Interviewer: The binder covers a patch of two helices and nearby loops on a response regulatory domain-containing protein from Chloroflexota. The target sequence is MNLTFITNHKGEAEPLKANTMAKILFIDDDTHTLSLMEQIALILGHSAILCPTAKDAMRMALETLPDLIMLDIHMQELNGFDVVKHLRNDEITMKTPIIILSASEPDFETEKAISVGADGFLPKPLTIRDLETVVAKFNI

The starting design, a 68-residue minibinder, is PSRGERRRRARLRRLINKLSADLPAAMAAIERALASGKLGRASARRERRTHGAHMENYRQLQRMKAKL

This is the structural model for those sequences.
């Protein structure tokens, strides 16, 4: 019997775990995008917490303790990179997986997202396949 | 069908309908980007990715709906 493996960000092979319900925090100031991402999460059997402002991101992460944070990098009032830095500086949230979502090309923005402590980068719009892959990758 | 199955079916139908509206909008954005000639090439590539992602979601949801 062959086990299916997913390499984590540390380069270690991990067995694919059975699907469980995850609590996913979506941070994006575009309500159309939040609505799409919420529906994708619900279709896959996850719960979604929607954060339409960067200012509330830290508070909502601490209050809800999500299993995964999906964060738009291009928000109006706060740079999404600053949100990542704040999350990484708090003992409660510092290990929570963070995936950056962006409409930008993956070249330069991919390196920048990793440099601020994000665990990965995906283009918008979010797809069902990409969410399945991320959930499996982090054993959520 | 159970109450949970009915809610899932309704959710699938609503999301399929939402994407049915998003697909023509993405196609129009591609057309606008291409009308800009060489200056619109990067924008056209981005809009094609958007359309591709919406189409992928649409096809996946149709497959999920067919299994119900």
């Amino acid at each position: 019997m062959n086990l299916t493996f997913i390499t984590n960000h540390k380069g270690e092979a991990e067995p694919l775990k059975a699907n469980t319900m995850a609590k996913i925090l979506f941070i994006d100031d575009d309500t159309h995008t939040l609505s799409l991402m919420e529906q994708i999460a619900l279709i896959l059997g996850h719960s979604a917490i929607l954060c339409p402002t960067a200012k509330d991101a830290m508070r909502m992460a601490l209050e809800t303790l999500p299993d995964l944070i999906m964060l738009d990098i291009h928000m109006q009032e706060l740079n999404g990179f600053d949100v990542v830095k704040h999350l990484r500086n708090d003992e409660i949230t510092m290990k929570t997986p963070i995936i950056i979502l962006s409409a930008s090309e993956p070249d330069f923005e991919t390196e920048k997202a990793i440099s601020v402590g994000a665990d990965g980068f995906l283009p918008k719009p979010l797809t069902i396949r990409d969410l399945e892959t991320v959930v499996a990758k982090f054993n959520i | 069908p159970s109450r949970g199955e009915r809610r899932r079916r309704a959710r699938l139908r609503r999301l399929i309908n939402k994407l049915s509206a998003d697909l023509p909008a993405a196609m129009a954005a591609i057309e606008r980007a291409l009308a800009s000639g060489k200056l619109g090439r990067a924008s056209a590539r981005r809009e094609r990715r958007t359309h591709g992602a919406h189409m992928e979601n649409y096809r996946q949801l149709q497959r999920m709906k067919a299994k119900l």

How do we judge mutations to this binder?

Designer: Each candidate is made from the best design so far, the reference, and compared with it. All structures and outcomes here are computed, and none rests on a binding measurement.

Interviewer: Do K18M, R49K and A53L reduce how well the binder holds the target?

Designer: Yes, the predicted hold is reduced. Methionine 18 loses lysine's hydrogen bond to target H32, while lysine 49 keeps the salt bridge to target E105. Leucine 53 reaches beyond target P125 to P123 and T127, but binder L61 leaves target I43. No single mutation can be blamed, and the start remains the reference.

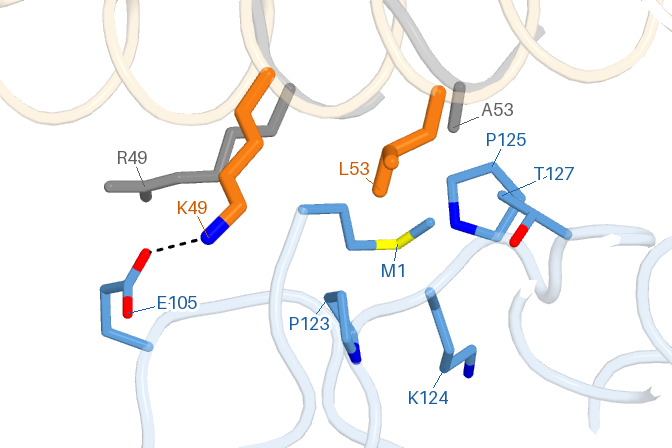
A53L and R49K near target E105, P123, P125 and T127, with old side chains gray, new ones orange and target residues blue. Each close-up shows one of several predicted models, with close polar atoms joined by dashes; some don't hold up in repeat predictions, and the text doesn't count them.

Interviewer: Is the candidate with L15F, R49V and Q60R a poorer binder than the reference?

Designer: No, it is predicted to be better, and becomes the reference. The binder shifts, and phenylalanine 15 lies against hydrophobic target L42 and I43, where leucine met Q39. Valine 49 gives up the bridge to target E105. Arginine 60 keeps glutamine's contact with target I128 and adds a salt bridge to E132. Either new interaction could contribute.

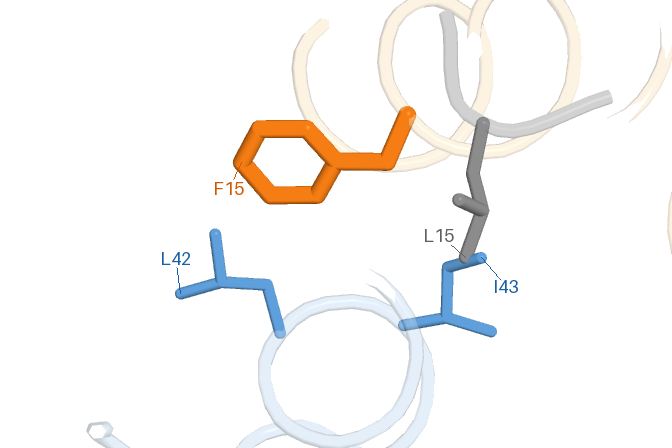
L15F beside target L42 and I43, with the old binder laid onto the new pose.

Interviewer: Is binding preserved with R3P?

Designer: Yes, predicted binding is essentially preserved. Neither arginine nor proline makes lasting contact with the target from this early position in the first helix. The reference keeps R3.

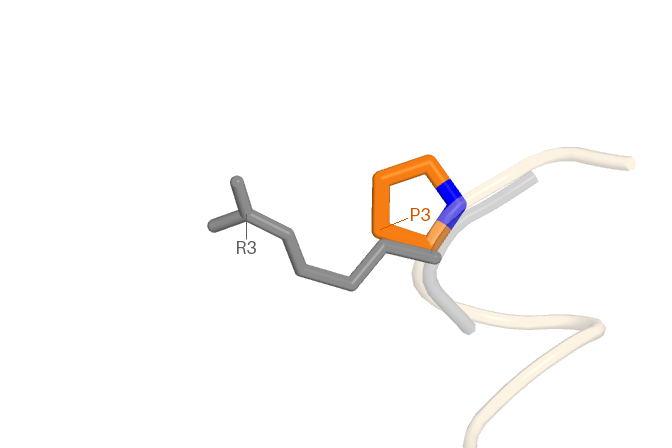
R3P, with no target residue near enough to draw.

Interviewer: Does V49R loosen the binder's hold?

Designer: No, the modelled hold becomes firmer, so it is carried forward. In the second helix, valine grazed target K124, and arginine only brushes S104 and E105. The benefit may be indirect: binder E56 gains a salt bridge to target R129, and binder L19 a backbone hydrogen bond to target Q39.

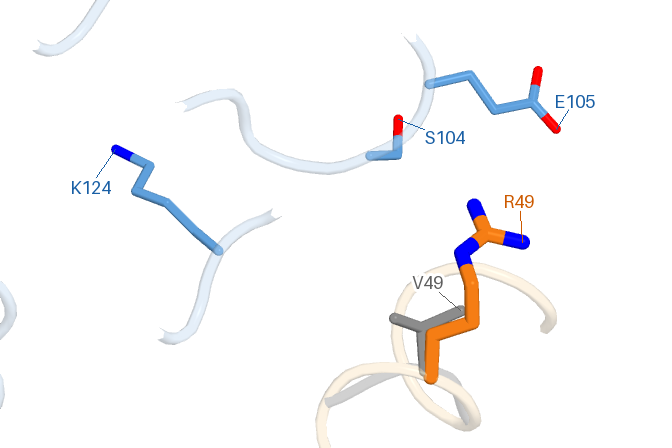
V49R near target S104, E105 and K124.

Interviewer: Does L12I make a poorer binder?

Designer: Yes, a poorer one in the prediction, so L12 stays. Both side chains touch target I43, but binder K18 loses its contact with target Q39, and binder L19 its hydrogen bond there. Isoleucine branches closer to the backbone, which may alter how the first helix sits.

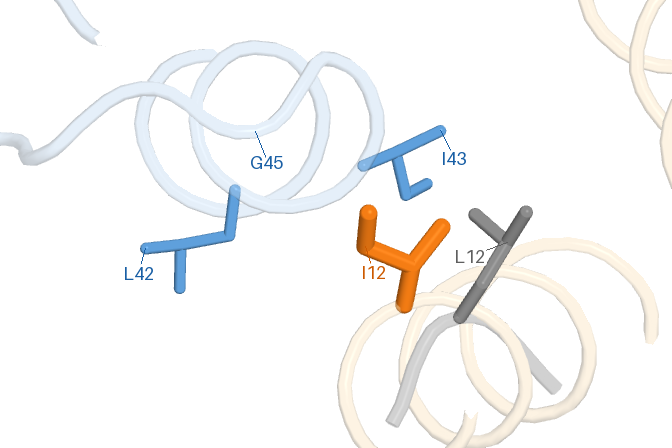
L12I beside target L42, I43 and G45.

Interviewer: Does binding survive F15V, K18N and N57W?

Designer: No, predicted binding falls sharply, and the candidate has no reliable placement. In the reference, binder F15 covers target L42 and I43, binder K18 meets target Q39, and binder N57 hydrogen-bonds to the target backbone at L126 and I128. Bulky tryptophan probably cannot reproduce those amide bonds, though its effect is not isolated.

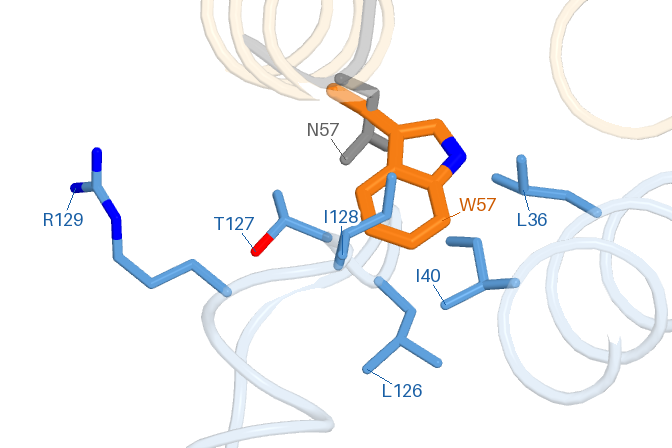
N57W laid onto the earlier pose, near target L126, T127 and I128.

Interviewer: Do F15V, L19S and E56W weaken the hold?

Designer: Yes, the expected hold is far weaker, with no trustworthy bound structure. Valine 15 and serine 19 offer less hydrophobic surface where their predecessors met target I43, and tryptophan 56 lacks the charge that paired with target R129. Any of these could matter.

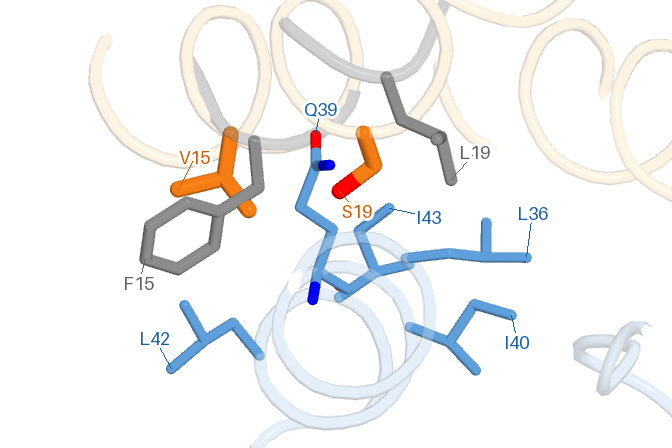
L19S and F15V laid onto the earlier pose, near target L36, Q39, L42 and I43.

Interviewer: Is the P1M candidate a poorer binder?

Designer: No, it is computed to be equivalent. Neither proline nor methionine steadily touches the target from the tip of the chain, and the reference is unchanged.

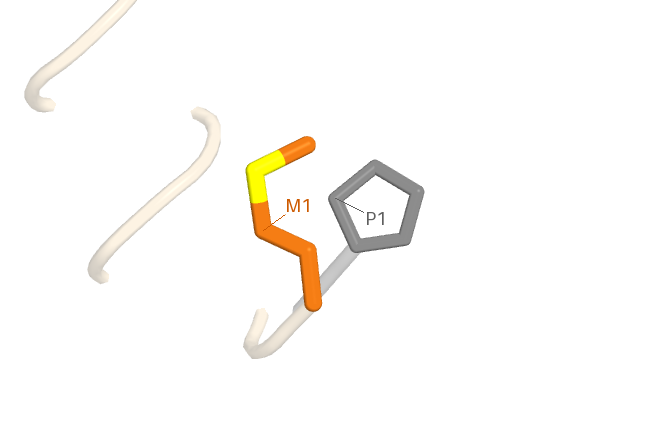
P1M, with no target residue within drawing range.

Interviewer: Is binding retained with L12A, D22Y and N57Q?

Designer: No, it is predicted to drop greatly, and the new contacts are uncertain. Alanine 12 shortens a side chain that rested on target I43, and tyrosine 22 adds bulk where aspartate grazed target Q39. Glutamine 57 keeps the amide, but its extra carbon may misalign the bonds to the target backbone.

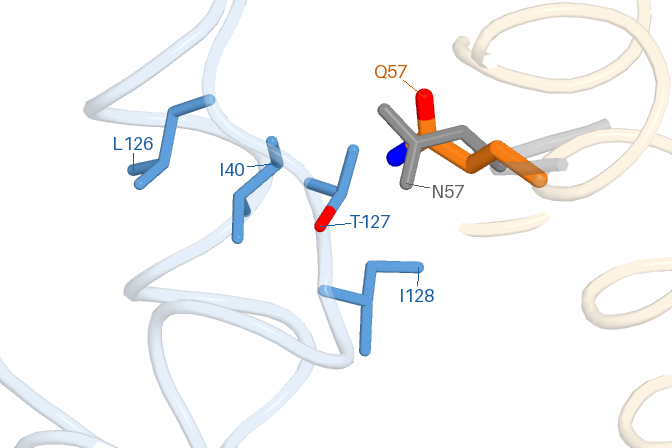
N57Q laid onto the earlier pose, near target I40, L126, T127 and I128.

Interviewer: Does A53R reduce the binder's grip?

Designer: No, the predicted grip is about the same. Alanine simply rests on target P125. Arginine hydrogen-bonds to the target backbone at P123 and P125, lies against both and T127, and forms a salt bridge with D130. The cost of ordering and desolvating a long charged side chain may offset these gains. The reference keeps A53.

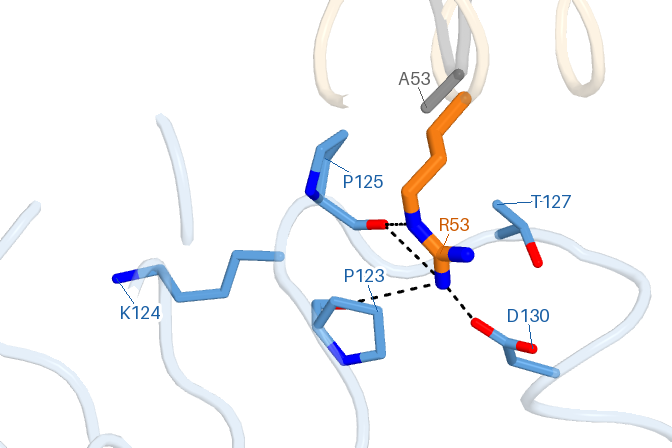
A53R among target P123, P125, T127 and D130.

Interviewer: Do L12Y, F15V and K18Y give a poorer binder?

Designer: Yes, far poorer as modelled. Tyrosine 12 only skims target I43, valine 15 meets target Q39 and I43 but no longer L42, and tyrosine 18 loses lysine's contact with target Q39. Binder L19 also loses its hydrogen bond. Together, these suggest a badly seated first helix.

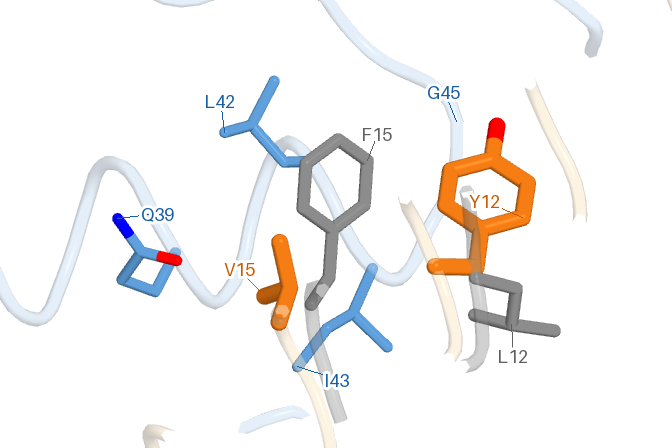
F15V and L12Y near target Q39, L42 and I43.

Interviewer: Is binding preserved with R49L, R60P and M64I?

Designer: No, predicted binding is greatly reduced, and no dependable pose emerges. Proline 60 removes the charge that paired with target E132 and probably distorts the second helix, since it cannot donate a backbone hydrogen bond. Replacing binder R49 near target E105, or binder M64 on target I43, may add to the loss.

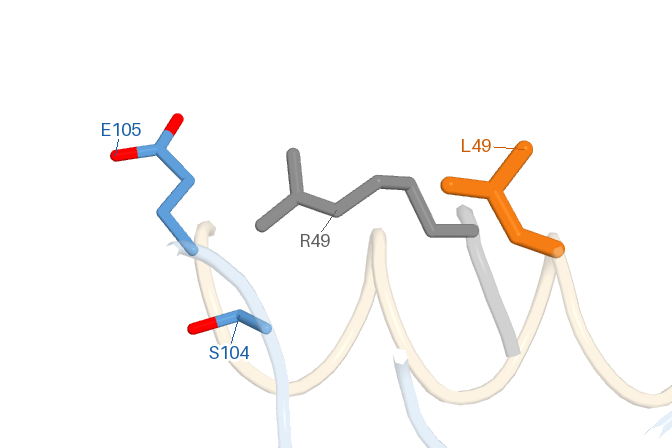
R49L laid onto the earlier pose, near target S104 and E105.

Interviewer: Do K18E, D22P and R46F lessen the hold?

Designer: Yes, the computed hold is much weaker. Phenylalanine 46 meets target A103 more fully than arginine did, but glutamate 18 hardly reaches target Q39, and proline 22 has no steady contact. Binder L19 trades target L36 and I43 for I40 and loses its hydrogen bond. Proline may be disturbing the first helix.

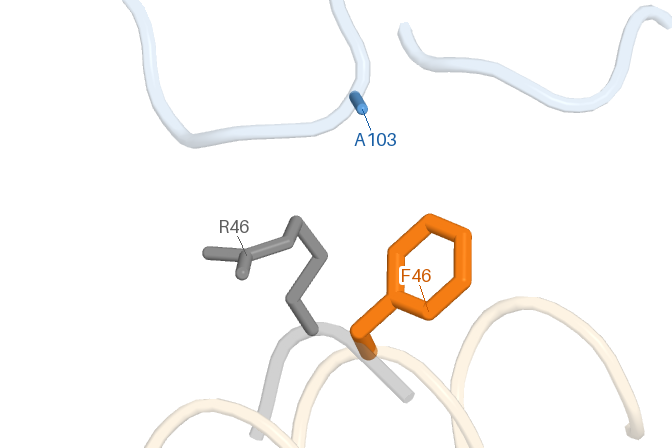
R46F beside target A103.

Interviewer: Is the candidate with F15L, L19E and M64F a poorer binder?

Designer: Yes, it is predicted to be much poorer, with its position on the target unresolved. All three original side chains touched target I43. Glutamate 19 would bring a charge to that hydrophobic surface, a plausible penalty, and phenylalanine 64 is less adaptable than methionine.

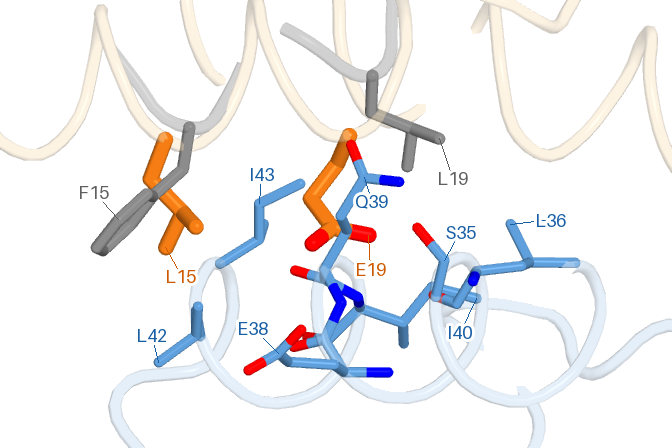
L19E and F15L laid onto the earlier pose, near target L36, Q39, L42 and I43.

Interviewer: Is binding maintained with L19V alone?

Designer: No, modelled binding falls steeply. Leucine reaches target L36, Q39 and I43 and makes a backbone hydrogen bond to Q39. Valine keeps only the packing against Q39. Being hydrophobic is apparently not enough here: leucine's reach and shape seem to matter.

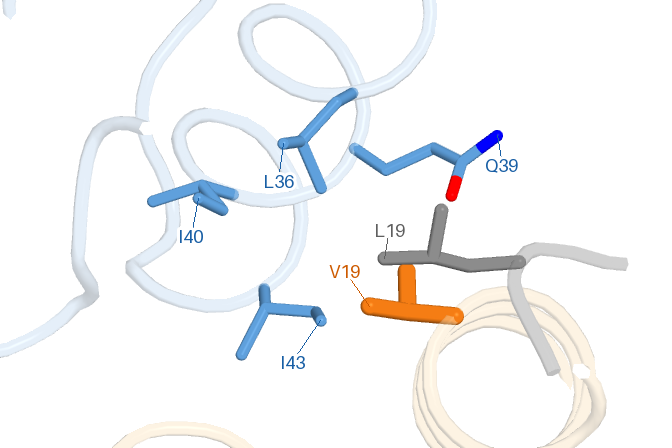
L19V near target L36, Q39, I40 and I43.

Interviewer: Do F15L, P24E and A25V reduce the hold?

Designer: No, the predicted hold becomes firmer, and this is the new reference. Leucine 15 keeps phenylalanine's contacts with target L42 and I43. Binder D22 gains a hydrogen bond to target Q39 and binder N57 settles against target I128, though binder L19 leaves target L36. Binder positions 24 and 25 make no steady contact before or after. Removing proline may steady the first helix, but that mutation is not isolated.

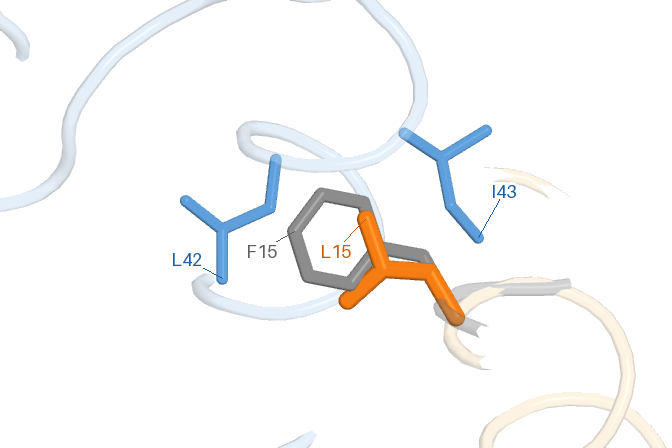
F15L beside target L42 and I43.

Interviewer: Do R49A, E56R and R60L make a poorer binder?

Designer: No, an equivalent one by prediction, so the reference stands. The binder shifts, alanine 49 and arginine 56 have no lasting contacts, and leucine 60 still rests on target I128. The salt bridges to target R129 and E132 both disappear, which suggests they are dispensable in this combination.

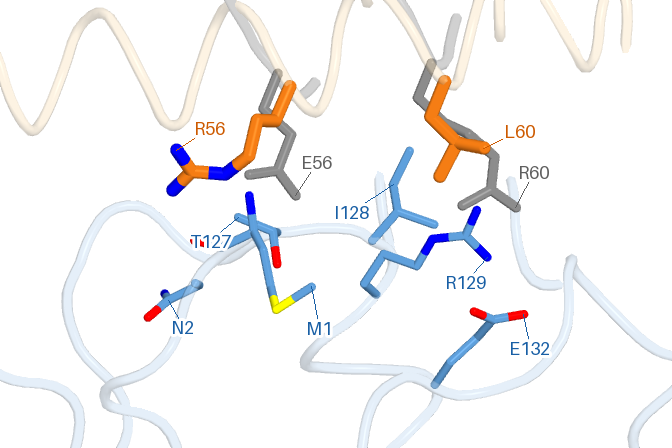
R60L and E56R near target T127, I128, R129 and E132.

Interviewer: Is binding preserved with L15F, K18E and H54W?

Designer: No, expected binding is far lower. Phenylalanine 15 keeps target I43 but loses L42, while tryptophan 54 sits on target P125 as histidine did. Glutamate 18 leaves target Q39, and binder L19 and D22 lose their hydrogen bonds to it. Earlier references carry F15, so the other mutations or the combination seem likelier causes.

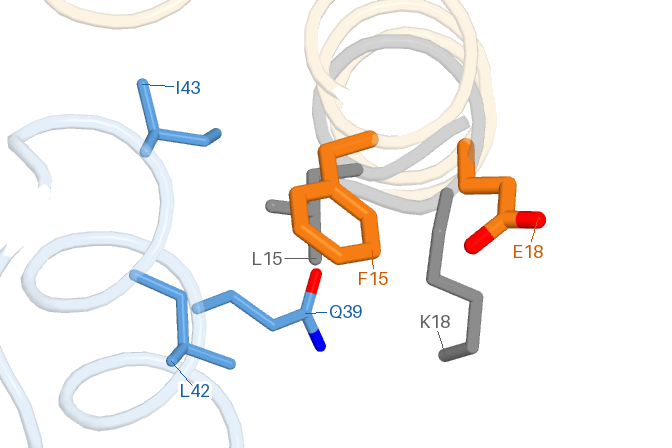
L15F and K18E near target Q39, L42 and I43.

Interviewer: Do S20M, K38R and T50I weaken the hold?

Designer: No, the predicted hold is essentially unaffected, and they are not carried forward. Binder position 20 in the first helix and 38 in the loop have no steady contact either way. Isoleucine 50 rests on target P125 as threonine did, so the hydroxyl appears unnecessary.

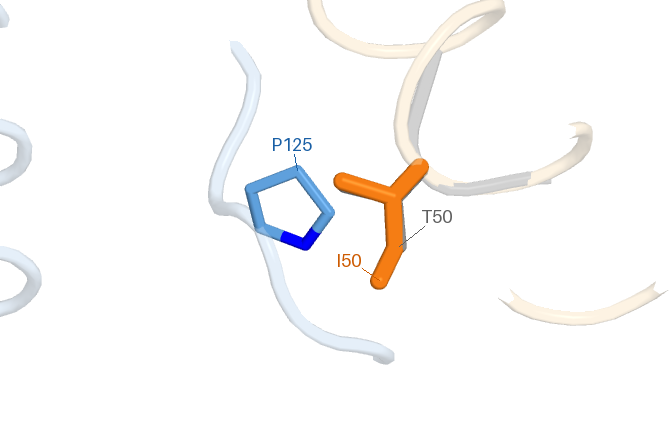
T50I beside target P125.

Interviewer: Which design comes out best overall?

Designer: The reference formed by F15L, P24E and A25V, which is predicted to bind far better than the start, with a confidently modelled interface. Binder positions 15 and 49 are back to their original residues, leaving P24E, A25V and Q60R as the net mutations. Its sequence is PSRGERRRRARLRRLINKLSADLEVAMAAIERALASGKLGRASARRERRTHGAHMENYRRLQRMKAKL

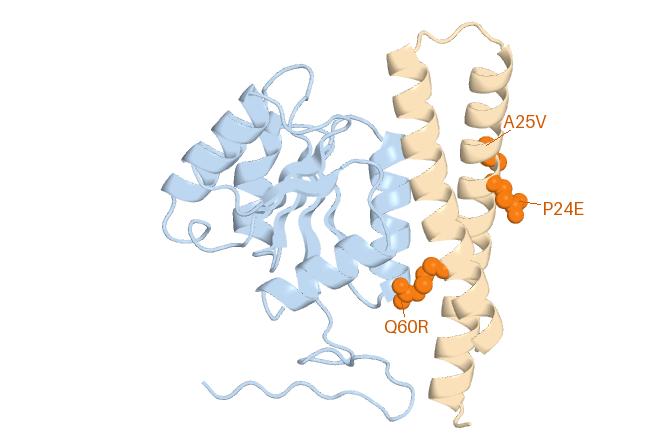
The final complex, with the target pale blue, the binder pale orange and side chains that differ from the start as orange spheres.

Interviewer: What does this target want from a binder?

Designer: The predictions favor hydrophobic cover for target L42 and I43, supplied by binder L12, L15 and L19, with L61 and M64 joining from the second helix. The clearest evidence is for leucine at 12 and 19, while 15 can also take phenylalanine. Binder K18, L19 and D22 gather around target Q39, and weaker candidates often lose those contacts.

On the second helix, they favor keeping N57, whose small amide bonds to the target backbone, although it is only ever replaced alongside other mutations. Binder T50, A53 and H54 cover target P125, with room for variation at 50 and 53. Binder position 60 suits a side chain that reaches target I128, either arginine or leucine. Arginine beats valine at 49, but extra salt bridges do not reliably improve predicted binding.

The predictions argue against isoleucine at binder position 12 and valine at 19. Less directly, through combined mutations, they also disfavor polar residues at 19, valine at 15, replacing K18, and new prolines within the contacting stretches of either helix.